Designing an antibody against SdhE

The target is FAD assembly factor SdhE from Alphaproteobacteria: MTSEKLSNRARRLIYQASYTGMKETDLLLGHFAKVHLPDLNDNELDDFEALLKVGDPIIYAWVMEKEPVPMHYNTRVFQLIKKFKKI

The starting antibody Fv, numbered sequentially along each chain: VH: QVQLVESGGGVVQPGRSLRLSCAASGFTFSSYDMHWVRQAPGKGLEWVAVMAVPFDIIDYVDSVKGRFTISRDNSKNTLYLQMNRLRAEDTAVYYCARYSKYDDSLSGYIYYQGLDVWGQGTTVTVSS VL: DIQMTQSPSSLSASVGDRVTITCRASQGINNKLGWYQQKPGKAPKRLIYAISSLSSGVPSRFSGSGSGTEFTLTISSVQPEDFVTYYCLQYWSLPFTFGGGTKVEIK

All structures and binding effects described here are computed, and none has been measured.

The first design makes the swap heavy-chain A52D, and predicted affinity falls. The alanine, in CDR-H2, only grazes the target's Y19. With aspartate there, no reliable pose emerges, so there are no new contacts to read. A charged group may be hard to accommodate so close to an aromatic ring, but that is a guess. The starting antibody remains the working design.

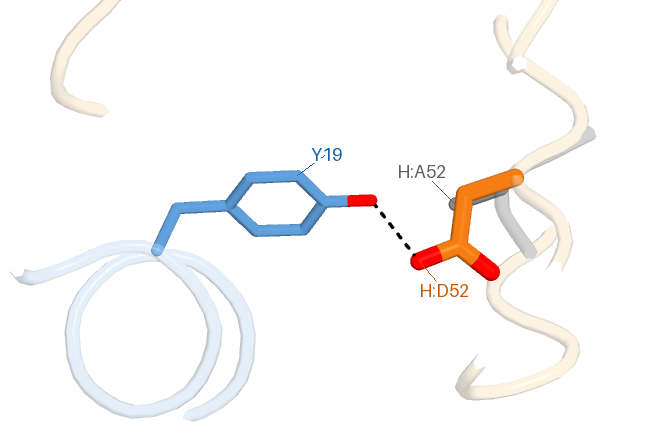
Heavy-chain A52D near the target's Y19, with the old side chain in gray, the new one in orange and target residues in blue. In every panel, a dashed line is a polar contact in that particular model; the text follows the consensus of the predictions, so the two can differ.

Heavy-chain F55M, in the same loop, leaves predicted binding about where it was. Phenylalanine lies against the target's S18, L27, G30 and H31, with a backbone hydrogen bond to K34. Methionine keeps G30, H31 and the hydrogen bond while letting go of S18 and L27. A flexible hydrophobic chain apparently covers enough of this patch, but it brings no advantage and phenylalanine stays.

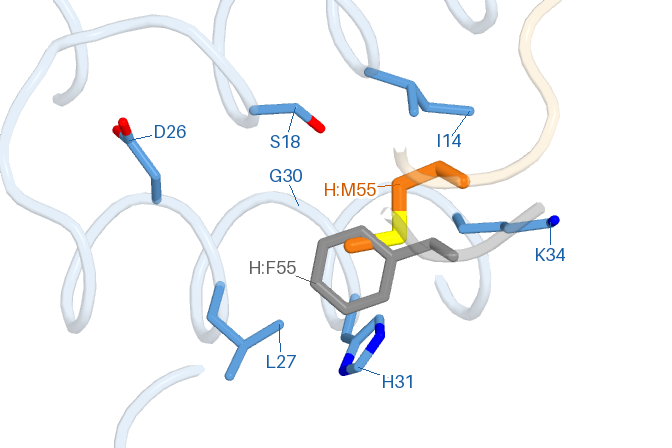
Heavy-chain F55M among the target's S18, L27, G30, H31 and K34.

With heavy-chain D33N in CDR-H1, the prediction again hardly moves. Aspartate both rests against the target's Y19 and hydrogen bonds to it, whereas the similarly sized asparagine only rests against it. The neighbors adjust: heavy-chain P54 and Y99 lose touch with Y19, while A52 meets it and V53 forms a backbone hydrogen bond to it. These exchanges may cancel out. The swap is set aside.

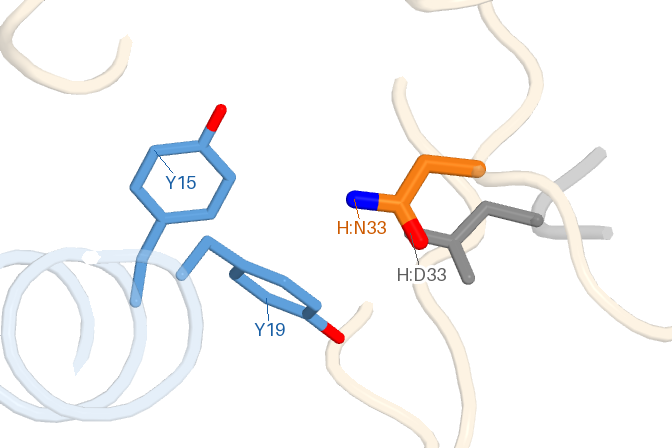
Heavy-chain D33N with the target's Y15 and Y19.

Turning to CDR-H3, heavy-chain I110G is a poorer predicted binder. Isoleucine leans on the target's K23, and its backbone hydrogen bonds to the backbone of G21. The glycine design yields no trustworthy pose. Glycine could make the same backbone bond in principle, so the likelier problems are the missing side chain and a floppier loop.

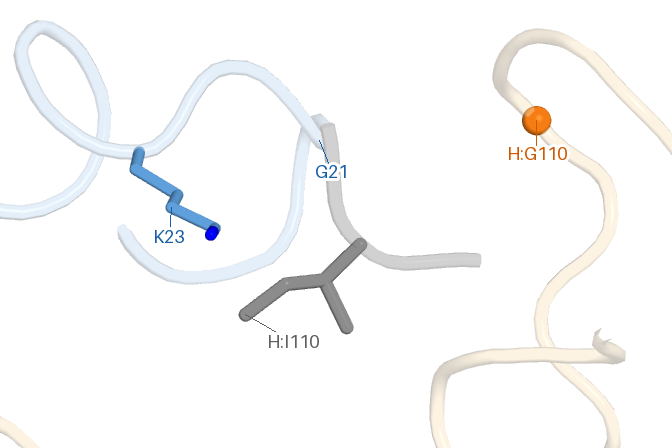
Heavy-chain I110G overlaid on the working design's pose, with the target's G21 and K23.

Heavy-chain G108R comes out ahead in the prediction. Glycine offers only a hydrogen bond between its backbone and that of the target's K23. Arginine preserves this bond, lies against M22 and reaches E24 to form a salt bridge. That suits its chemistry, a long hydrocarbon stem ending in a positive charge. Heavy-chain D104 and S107 also pick up backbone hydrogen bonds to K23, and A52 settles against the target's Y15, so the benefit may extend beyond the salt bridge. This becomes the working design.

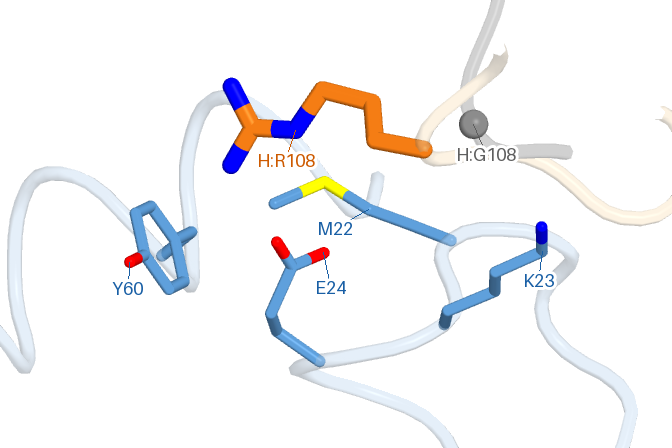
Heavy-chain G108R alongside the target's M22, K23 and E24.

Back in CDR-H2, heavy-chain V53T makes no real difference to predicted affinity. Valine merely brushes the target's Y19, and so does threonine. The two have nearly the same branched shape, and the added hydroxyl finds no partner on the target. Valine is retained.

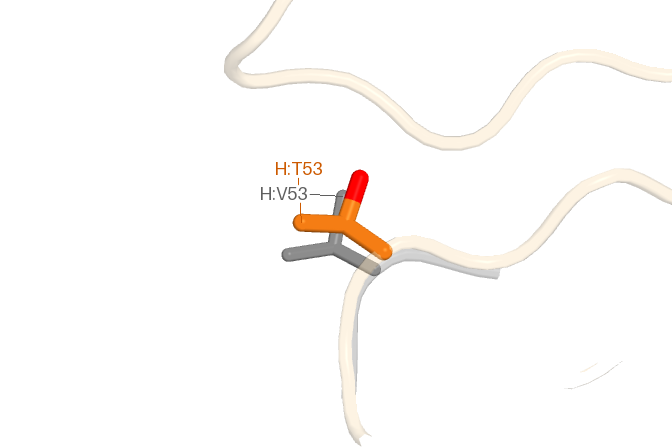
Heavy-chain V53T, with no target residue near enough to be drawn.

The charge reversal heavy-chain D103K is predicted to bind worse. This CDR-H3 aspartate forms a salt bridge with the target's K23. Lysine still touches K23, but an attraction between opposite charges has given way to contact between two positive residues, which probably accounts for the drop.

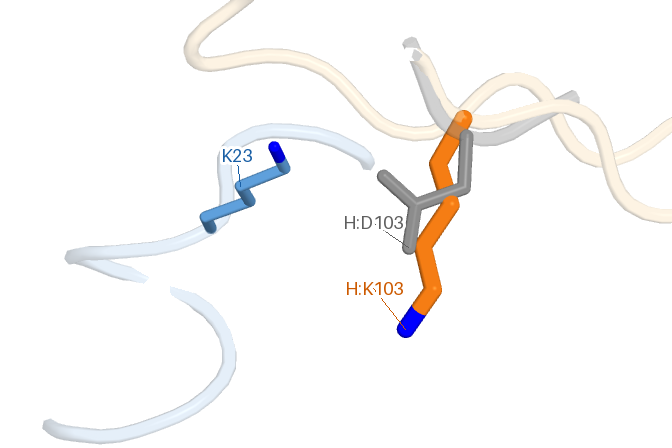
Heavy-chain D103K next to the target's K23.

Heavy-chain Y109R is also expected to hurt. Tyrosine sits against the target's M22, whereas arginine moves to G21 and makes a salt bridge with the target's D56. The backbone hydrogen bonds from heavy-chain D104 and S107 to K23 disappear too. The new charge pair seems unable to make up for losing those bonds and the fit of an aromatic ring against methionine.

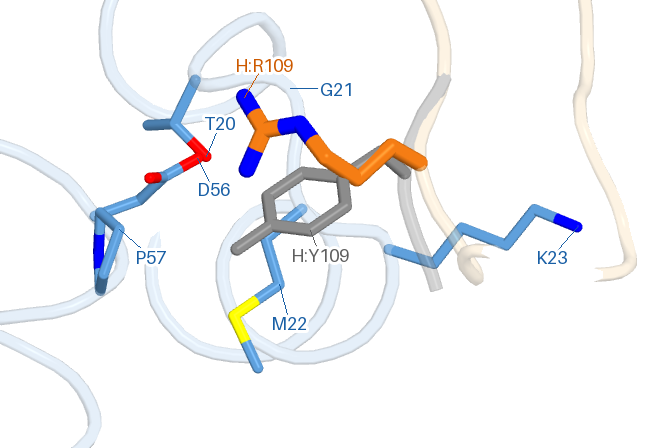
Heavy-chain Y109R with the target's G21, M22, K23 and D56.

With heavy-chain D103Q, the design comes out behind in the prediction. Glutamine touches the target's K23 but cannot form aspartate's salt bridge. Elsewhere, heavy-chain A52 parts from Y15, Y112 parts from G21, and K65 ends up near the target's similarly charged R12. Since a neutral replacement and a positive one both fall short, the negative charge itself appears to matter, and aspartate stays.

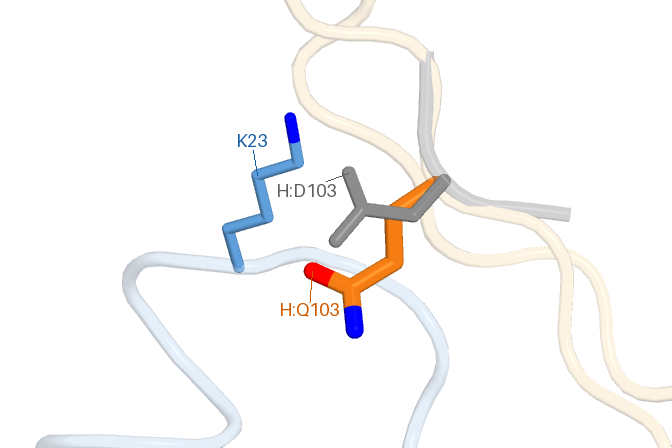
Heavy-chain D103Q next to the target's K23.

Heavy-chain F55L is predicted to bind about as well as the working design, where phenylalanine now rests on the target's G30, H31 and K34. Leucine covers the same residues and adds a backbone hydrogen bond to K34. Together with the methionine result, this suggests that a sizable hydrophobic side chain is enough and the ring is optional. With nothing gained overall, the swap is not kept.

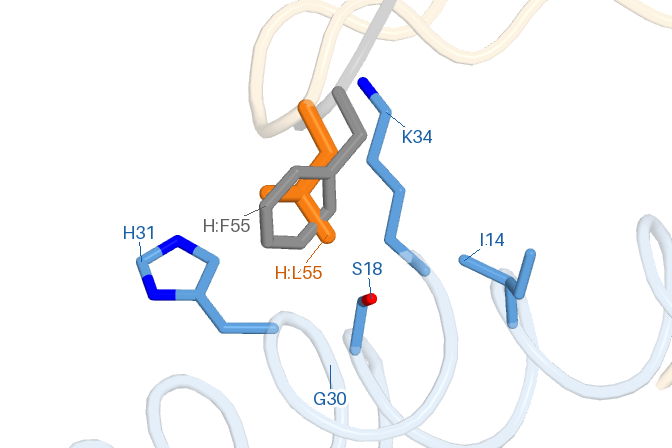
Heavy-chain F55L facing the target's G30, H31 and K34.

Predicted affinity falls with heavy-chain V53P. Valine's light touch on the target's Y19 gives way to no consistent contact, and the losses spread along CDR-H2: heavy-chain A52 leaves Y15, P54 leaves Y19 and F55 leaves K34. Threonine was tolerated here, so the likely cause is proline's constrained backbone, which may bend the loop away from the target.

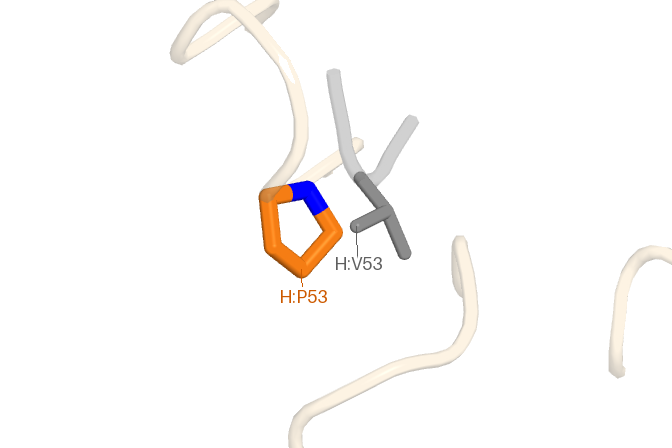
Heavy-chain V53P, shown without target residues because none lies close enough.

One position along, heavy-chain P54V is a far better predicted binder. Proline contacts only the target's Y19. Valine fits against both S18 and Y19 and makes a backbone hydrogen bond to Y19, while neighboring heavy-chain F55 gains contact with I14. Replacing proline frees a backbone NH and relaxes the loop's geometry, which plausibly lets it sit more snugly without giving up a small hydrophobic side chain. The working design now carries both P54V and G108R.

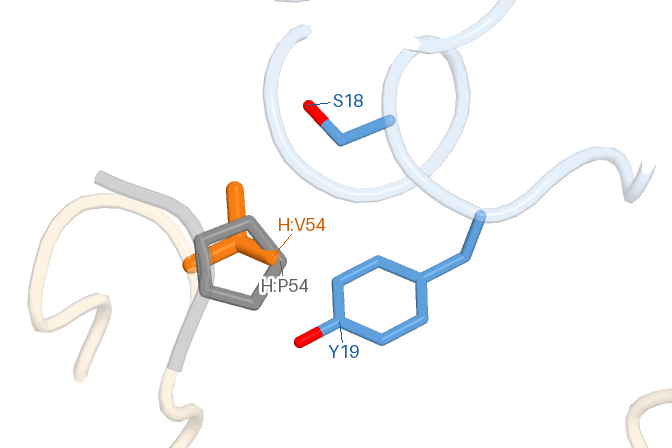
Heavy-chain P54V beside the target's S18 and Y19.

Heavy-chain Y109G comes out behind in the prediction. The tyrosine's contact with the target's M22 vanishes, and glycine only skims G21 and K23. Arginine and glycine have little in common, yet both give up M22 and both fare worse, which points to that contact as tyrosine's main contribution.

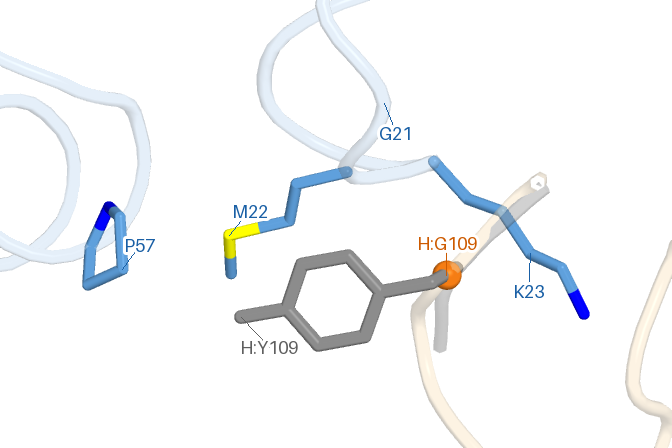
Heavy-chain Y109G with the target's G21, M22 and K23.

For heavy-chain D33M, predicted affinity falls sharply. Methionine touches the target's Y15 and Y19 but lacks aspartate's hydrogen bond to Y19, and the antibody shifts on the target. Heavy-chain A52 trades Y15 for Y19, F55 takes over S18 from V54, and Y99 hydrogen bonds to the backbone of Y19. Farther off, heavy-chain D59 loses its salt bridge to R11. Asparagine also dropped the Y19 hydrogen bond without apparent cost, so the trouble is more likely that a longer, nonpolar side chain disturbs the fit.

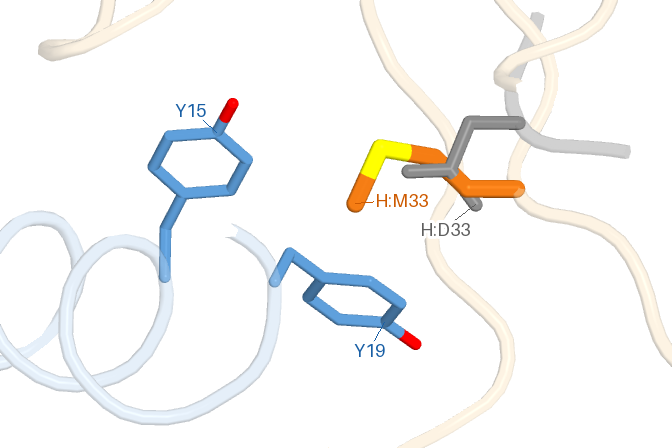
Heavy-chain D33M with the target's Y15 and Y19.

Heavy-chain I110L leaves the prediction essentially level. Leucine reproduces both isoleucine's backbone hydrogen bond with the target's G21 and its contact with K23. Set beside the glycine result, this suggests that hydrophobic bulk against the lysine's stem matters more than the exact branching. Isoleucine is kept.

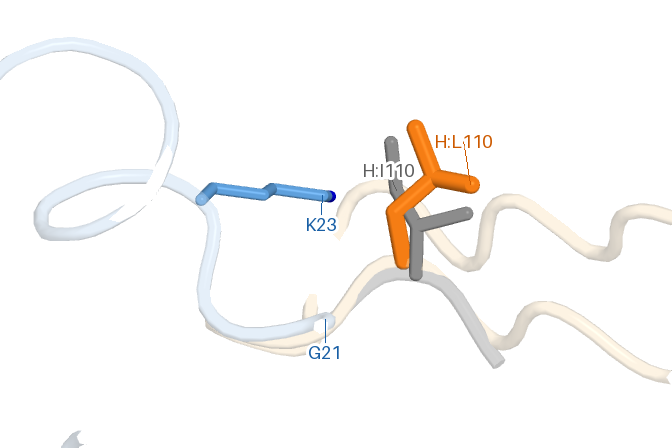
Heavy-chain I110L with the target's G21 and K23.

The CDR-H3 swap heavy-chain Y99H has little effect on predicted binding. Tyrosine lies against the target's Y19, while the smaller histidine only grazes Y15, and heavy-chain R108 loses its close packing with E24. The contacts alone do not explain why these losses cost so little, though Y19 has other partners on the antibody. The working design is unchanged.

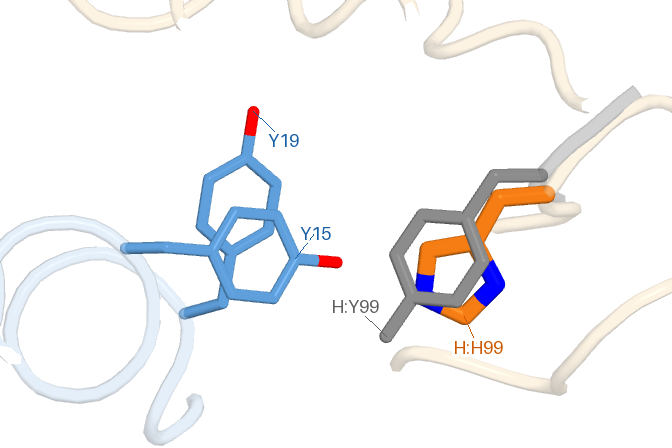
Heavy-chain Y99H near the target's Y15 and Y19.

Heavy-chain Y112A is predicted to bind much worse. This CDR-H3 tyrosine spans the target's Y19 and G21, and alanine can only just reach G21. Heavy-chain K101 moves onto Y19, but V54 loses both its contact with S18 and its backbone hydrogen bond to Y19. Even light-chain Q27 loses a hydrogen bond to the target's K53. The large ring seems to support the surrounding interface as well as making contacts of its own.

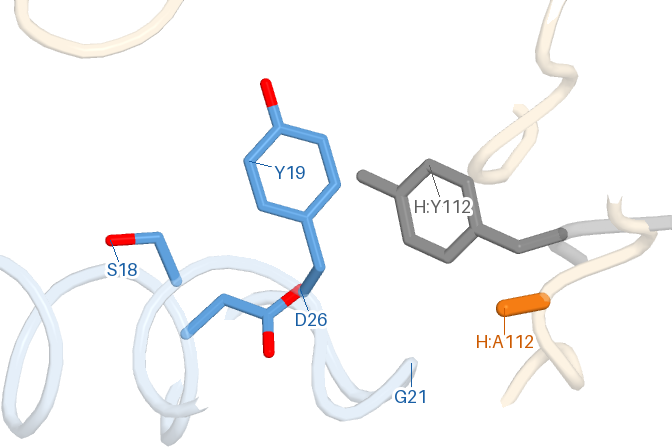
Heavy-chain Y112A with the target's S18, Y19 and G21.

The best design overall carries heavy-chain P54V and G108R. It is a far better predicted binder than the start, although confidence in its modelled interface is only moderate.

Its sequence is: VH: QVQLVESGGGVVQPGRSLRLSCAASGFTFSSYDMHWVRQAPGKGLEWVAVMAVVFDIIDYVDSVKGRFTISRDNSKNTLYLQMNRLRAEDTAVYYCARYSKYDDSLSRYIYYQGLDVWGQGTTVTVSS VL: DIQMTQSPSSLSASVGDRVTITCRASQGINNKLGWYQQKPGKAPKRLIYAISSLSSGVPSRFSGSGSGTEFTLTISSVQPEDFVTYYCLQYWSLPFTFGGGTKVEIK

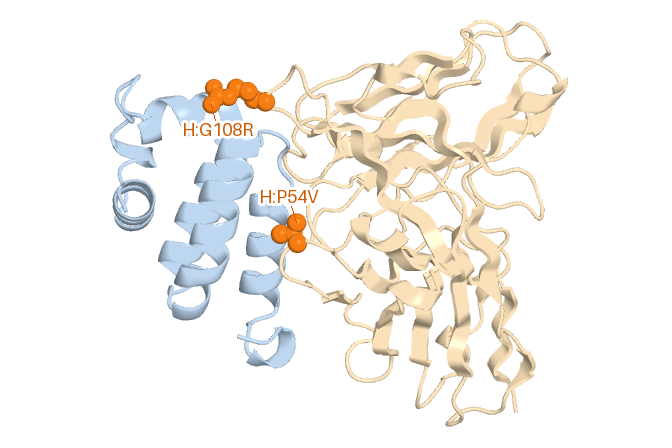
The final complex, with the target in pale blue, the antibody in pale orange and the side chains of heavy-chain P54V and G108R as orange spheres.

The predictions favor a binder that closely follows the target from S18 to E24. Around the target's Y19, that means a large ring at heavy-chain 112, a short polar residue at 33, and valine rather than proline at 54. Along G21 to E24, it means backbone hydrogen bonds from CDR-H3, backed by matched heavy-chain side chains: aspartate at 103 for K23, arginine at 108 for E24, tyrosine at 109 for M22, and isoleucine or leucine at 110 against K23. Heavy-chain 55 accepts any of the large hydrophobic residues tried, and 99 tolerates histidine. The model also places heavy-chain D59 and D62 in salt bridges with the target's R11 and R12 patch, and light-chain W92, L94 and F96 around Y15 and Q16, though no swap tests them.

On the heavy chain, the predictions argue against aspartate at 52, proline at 53, methionine at 33, losing the negative charge at 103, and stripping the side chains from 109, 110 or 112. A new salt bridge looks worthwhile when it adds to the existing fit, as at 108, and unhelpful when it displaces that fit, as at 109.